# Tuning a Miniprotein Against a Phosphoglycerate Mutase-Like Protein

Our target is a phosphoglycerate mutase-like protein from Roseobacteraceae.

Target sequence: MSALIFITHPEVKVDAARPVTDWELSETGCARAERFARSTLLANVTSIWASEERKAQQTADYIARQTGVPLQTDSNLGENDRTATGFLPPPEFEAAADEFFSKPDTAFRGWETARAAQGRIENAVRGIAAHHETGDLAIVSHGAVGTLLYCAFTGLPINRAYDQPSQGHYWTADLSDLKPRHHWILI

Starting binder: MSKIEFTEEEKEKLRELIKNDPDDAVRYFYALLRERGIDPDSEEAIYESHPAFKPLRMLYGNYS

Predicted starting complex, target first:
């Protein structure tokens, strides 16, 4: 059965002076992405889509080079829009992210709501999947929207308990019904 | 409190890995689950893993 493989970028180089969308993979993140790109999990990939954010495109570039499959992009695969706050240090970011998931219909700190982000990522992924023909589909995106999508496709309420434990994970789903086969697995 | 029990040695190793090697911390936690025959995709394991990794997130941020 052909699969959707939903992939998040690994470790980023945090740069408080740059927009989050411009952050790049760290040296460790690049090594992880390169190693993952050689995984037999990706051997049957025939289509690769990524968000327009730099770190996701870098991750997808490793996969495109390894598989020979052209990379396509879609801005609707982006992370929840949190530009209203800019850079938040780890404890502050984690508190904001906890609120984002715990109150999914509230625009906390000017962020895109979790409900809105869930609708956006679900619509984008369903649209890409509906036009996909044969083979496996790889989507390189982000942890928050990937968790929201997992909840939607599994029929679970929005809850941060389902979030990836760290950067750089994947889950797979059957393309026929988009039901996830498992939860986040480290790349 | 967690329904899944780890030894004090396992907890100490997990704490050390969280500080020094985040990816290995995640691998080790899932290895502990497999060793106990616990399905990592079960709701119990998922709800256990989230708070178990709070120290990791507080140190590094789960920026995605």

The structures and binding effects we discuss, however plausible, are all predicted rather than measured.

## 1. R27Q, R57S and M58V

We mutate the binder and compare each variant with the template, our best design so far. In its second helix, R27 touches target L186, near the positively charged R32 and R35. In its third, R57 forms a salt bridge with target E94, and M58 rests against P91 and E94.

With Q27, S57 and V58, the variant ranks far lower. No reliable binding geometry emerges, so we can only suspect the missing salt bridge, or valine's poor fit to a helix.

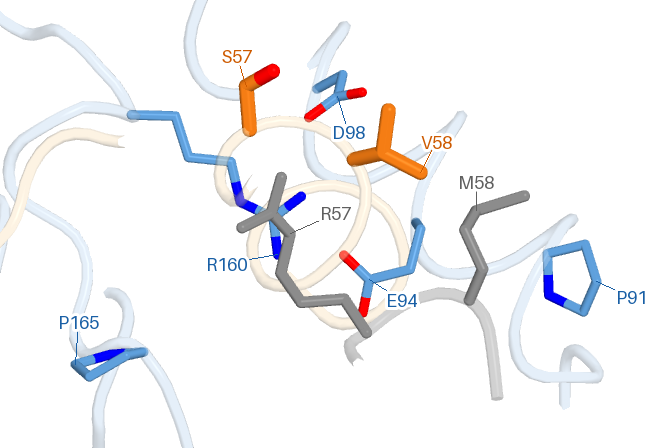
M58V and R57S overlaid on the template's pose near target P91, E94 and R160, with old side chains gray, new ones orange and target residues blue. Only one of the repeated predictions is pictured each time, with dashes for its possible hydrogen bonds; the text follows the consensus of the predictions, so the two can differ.

## 2. D41N, Y47F and M58E

Loop residue D41 touches target H182 and hydrogen-bonds to the H183 backbone. In helix three, Y47 bonds to target N159 and touches A161, while M58 meets P91 and E94.

This variant ranks higher and becomes the template. N41 keeps the backbone bond, and E58 only grazes the target. F47 loses its hydroxyl but lies against N159, A161 and Y162. That nonpolar contact may help, though we cannot apportion the credit.

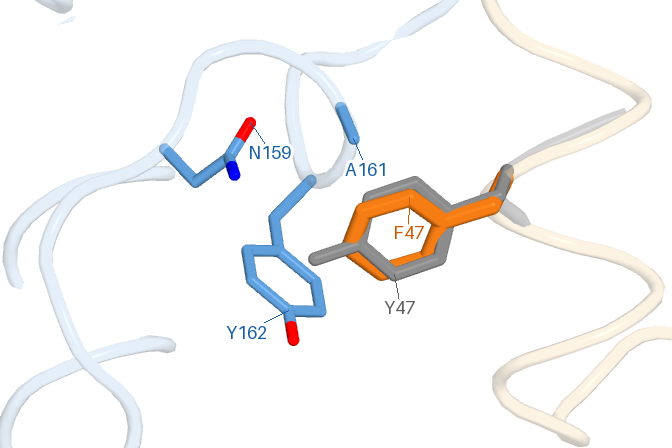
Y47F beside target N159, A161 and Y162.

## 3. D23E, R27A and Y60K

In helix two, D23 pairs with target R32, and R27 touches L186. Y60, in helix three, just brushes target P90.

The combination ranks far lower, with no dependable placement on the target. Lengthening the acid might disturb its salt bridge, but any of the three could be responsible.

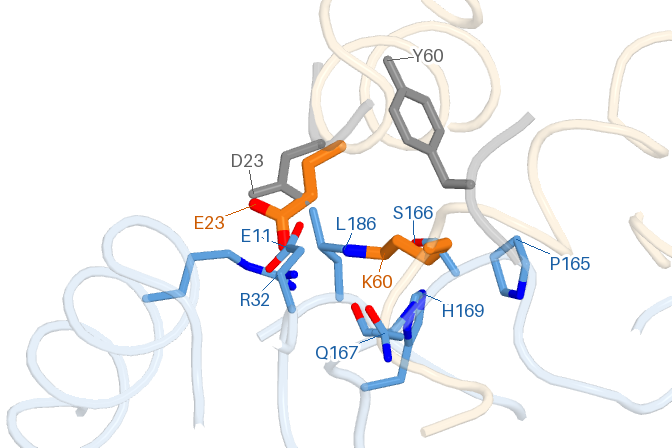
D23E and Y60K overlaid on the template's pose near target E11, R32 and L186.

## 4. V26H, L56A and E58P

V26, in helix two, sits against target P165 and L186. L56 skims P165 and S166, and E58 skims P90, P91 and E94.

We get a far lower rank and no trustworthy complex. Histidine may be too polar for valine's site, and proline probably disrupts helix three.

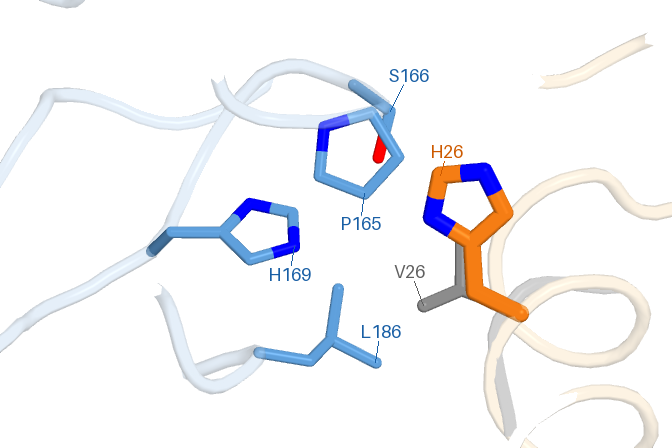
V26H overlaid on the template's pose near target P165, S166 and L186.

## 5. E58T and G61A

Both E58 and G61, in the binder's tail, make only glancing contact around target P90 and E94.

Their replacement ranks far lower, and the model cannot place the binder convincingly. Those faint contacts explain little. Perhaps threonine strains the helix, or the tail needs glycine's freedom to turn.

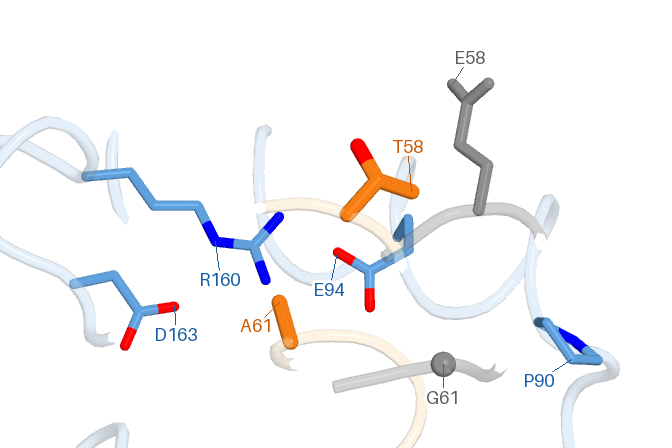
E58T and G61A overlaid on the template's pose near target P90 and E94.

## 6. N20K and Y60R

N20, in helix one, has no lasting partner, and Y60 hardly reaches target P90.

The pair ranks higher, so we carry both forward. R60 forms a salt bridge with target E11, while K20 stays out of contact. Binder D23 also gains contact with L186 and no longer sits near the like-charged E11. The new bridge is the likeliest explanation, although it is not tested alone.

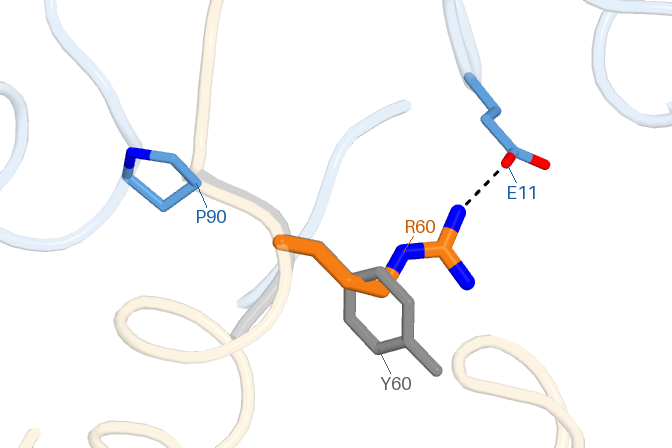
Y60R with target E11 and P90.

## 7. S49V and P51K

Neither S49 nor P51, both in helix three, touches the target consistently.

Here the variant ranks higher and takes over as template. V49 reaches target P165, a natural partner for a nonpolar side chain. K51 makes no steady contact, but removing proline could help the helix.

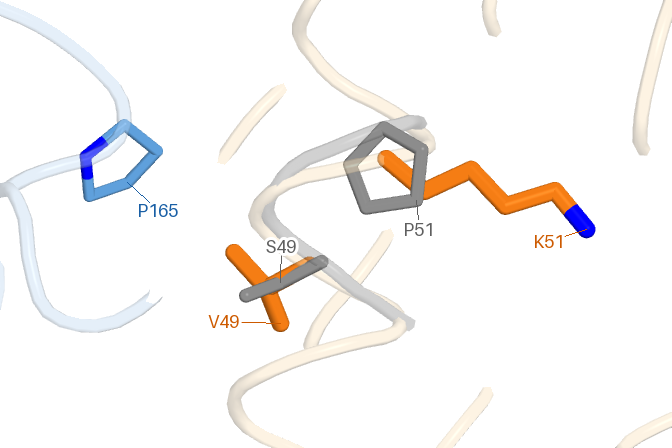
S49V and P51K, with target P165.

## 8. F47S and S64T

F47 lies against target A161 and Y162. The binder's terminal S64 hydrogen-bonds to target H9, E79 and H142, and to the backbone of G143 and A144.

The rank is about the same, and we keep the template. S47 loses the ring's contacts, while T64 keeps the E79 bond and adds one from its backbone to target R82. Either both mutations are tolerated or their effects cancel.

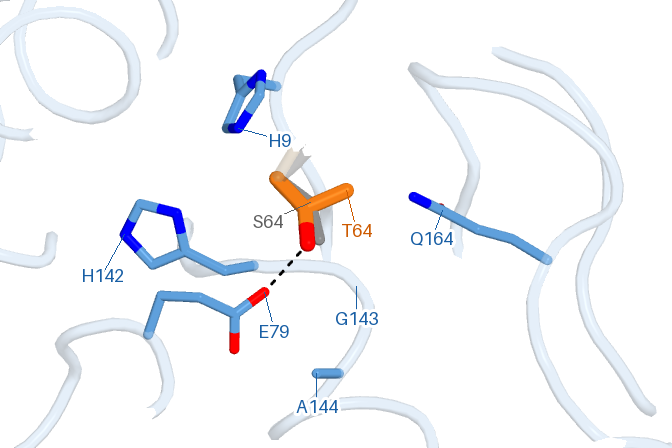
S64T among target H9, E79, H142 and G143.

## 9. N41D and S64G

N41 bonds to the backbone of target H183, and S64 makes its network around H9 and E79.

This variant ranks about level with the template, which stays. D41 keeps asparagine's contacts. G64 loses the E79 bond but holds target H9 and G143 through its backbone, suggesting that the serine hydroxyl is dispensable.

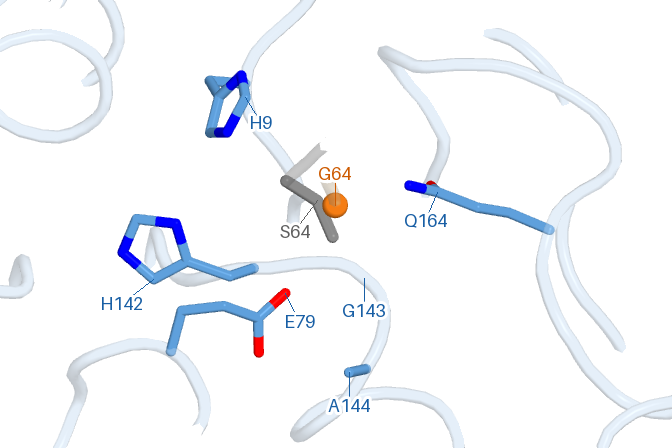
S64G near target H9, E79 and G143.

## 10. I46E, L56V and E58D

All three lie in helix three. I46 nestles against target Y162 and H183, while L56 and E58 touch the target only lightly.

Together they rank far lower. E46 keeps Y162 but loses H183, as does the hydrogen bond from binder N41. V56 loses contact, and D58 remains marginal. A charge may be unwelcome at position 46, and valine and aspartate both favor helices less than the residues they replace.

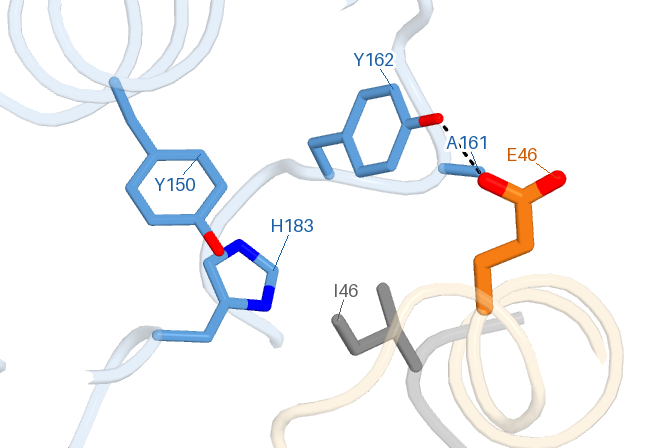
I46E beside target Y162 and H183.

## 11. D23G, F53T and S64R

D23 pairs with target R32 and touches L186. F53, in helix three, covers target P165, and S64 sits by H9 and E79.

The result ranks far lower. G23 gives up the salt bridge, and T53 offers P165 a smaller surface. R64 pairs with target E79 and D163, but approaches the positive R160, and the R60 bridge to E11 disappears. Apparently the new charge pairs cannot cover the losses.

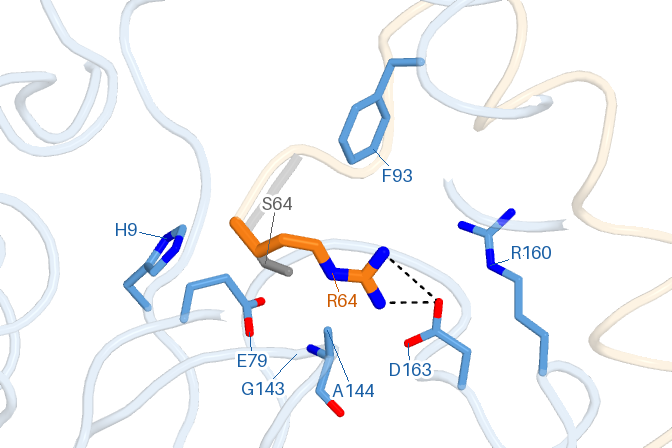
S64R among target E79, R160 and D163.

## 12. V26F and N41Y

V26 touches target P165 and L186, and N41 holds the H183 backbone.

These larger side chains rank far lower. F26 adds target S166, but binder D23 and R27 lose L186. Y41 trades its hydrogen bond for contact with target I185, and binder E43 loses its bond to Y162. The extra bulk may displace neighboring contacts.

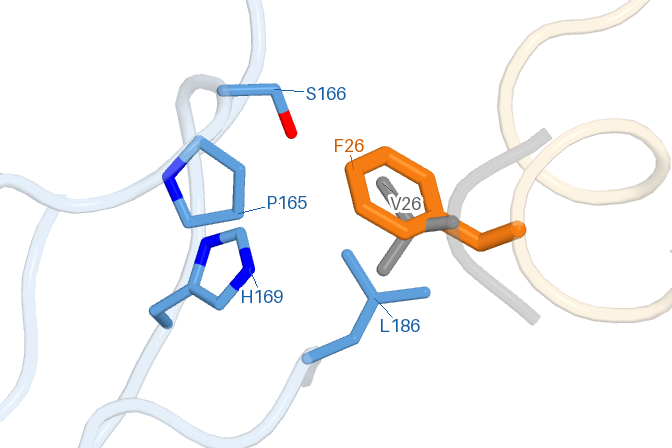
V26F against target P165, S166 and L186.

## 13. E43P and S64R

E43, in helix three, hydrogen-bonds to target Y162. S64 again starts from its polar network.

This pairing ranks far lower. P43 loses Y162, as does binder F47. R64 bridges to target E79 and D163 near R160, without serine's bonds to H9 and H142. Arginine may be too large here, though neither variant containing it isolates its effect.

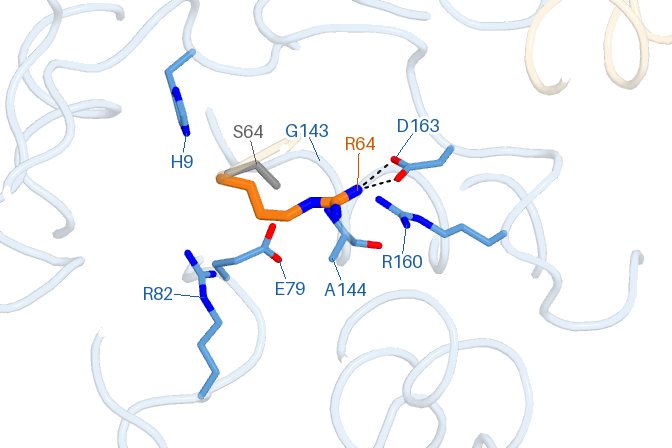
S64R with target E79, R82, R160 and D163.

## 14. H50Q and Y63L

H50, in helix three, bonds to the backbone of target R160. In the tail, Y63 lies among target V14, W23, F87, P90 and F93, and bonds to the L88 backbone.

The variant ranks lower. Q50 preserves its hydrogen bond, but L63 touches only target Q167, and binder N62 loses its bonds to E94 and Q164. The tyrosine probably anchors the tail.

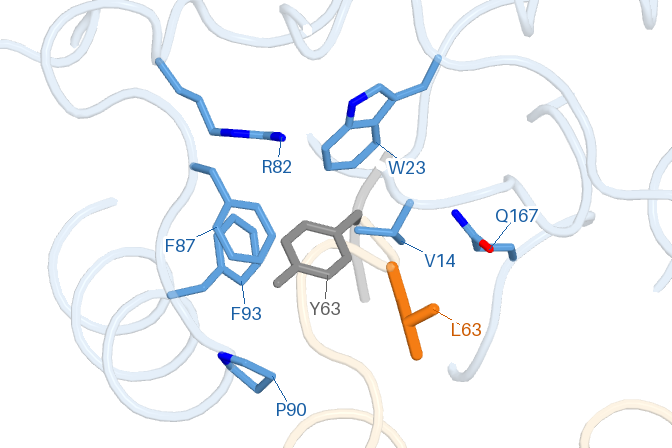
Y63L with target V14, W23, F87, F93 and Q167.

## 15. V26A and L59A

V26 spans target P165 and L186, while L59, in helix three, grazes P90.

Trimming both ranks far lower. A26 no longer reaches P165, and binder D23 loses L186. A59 still grazes P90. Alanine may underfill the site at 26, though L59 could also support the binder's own fold.

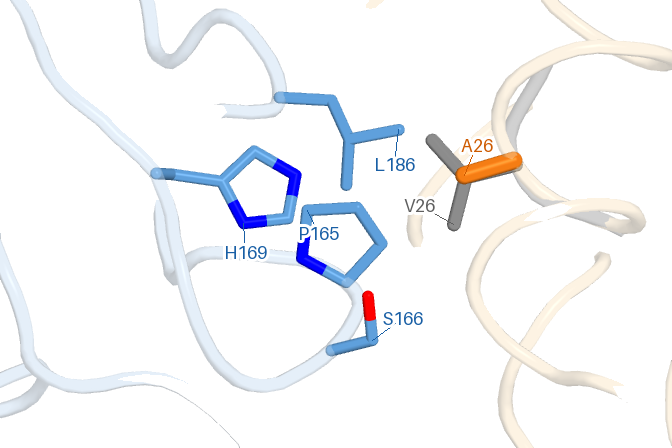
V26A near target P165 and L186.

## 16. V49A and S64G

V49 touches target P165, and S64 bonds around H9 and E79.

We see essentially no change in rank, and the template stands. A49 loses P165, while G64 again holds H9 and G143 through its backbone. So the valine contact may matter less than it seemed in variant 7.

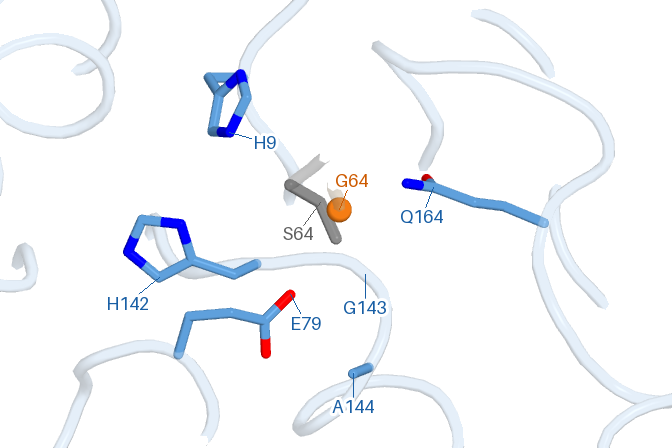
S64G beside target H9, H142 and G143.

## 17. R57D and Y63L

R57 pairs with target E94, and Y63 occupies the largely aromatic pocket around target W23 and F93.

This variant ranks lower. D57 puts a negative charge beside E94. L63 now reaches V14, W23 and F93, but misses F87, P90 and the L88 bond. Both repulsion and a less complete fit could contribute.

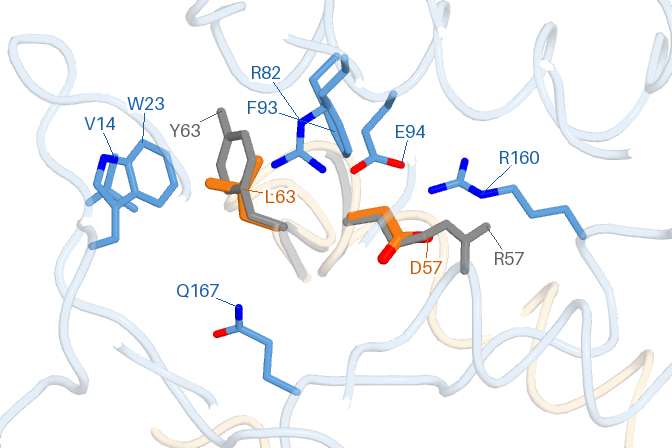
Y63L and R57D near target W23, F93 and E94.

## What the predictions favor

Our best design is variant 7, which ranks far higher than the start. It carries N20K, D41N, Y47F, S49V, P51K, M58E and Y60R.

Final binder: MSKIEFTEEEKEKLRELIKKDPDDAVRYFYALLRERGIDPNSEEAIFEVHKAFKPLRELRGNYS

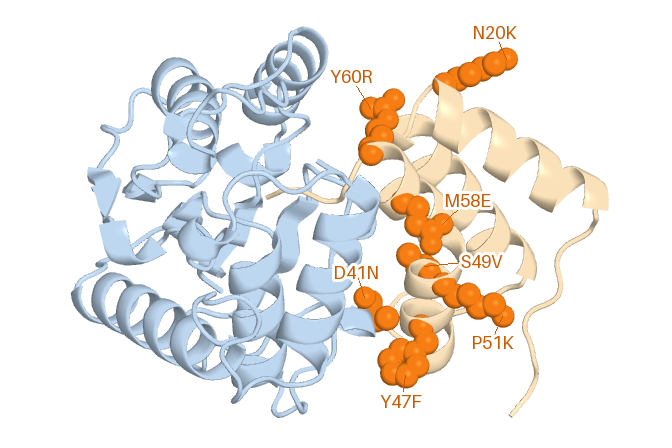
The final complex, with the target pale blue, the binder pale orange and side chains changed from the start as orange spheres.

Since mutations always come in groups, each preference is an inference. The predictions favor nonpolar side chains of the right size: valine at binder position 26 against target P165 and L186, phenylalanine at 53 against P165, and isoleucine at 46 against Y162 and H183. Tyrosine at 63 suits the pocket around target W23 and F93.

Around these, they favor complementary charges, with binder D23 facing target R32, R57 facing E94 and R60 facing E11. Hydrogen bonds from binder positions 41, 43 and 50 reach target H183, Y162 and R160. Position 64 accepts serine, threonine or glycine, and positions 47 and 49 appear forgiving.

For predicted binding, avoid resizing V26, charging position 46, putting an acid at 57, or placing arginine at 64. Be wary, too, of proline and other poor helix formers in helix three, and of changing G61: a residue that scarcely meets the target may still hold the binder in shape.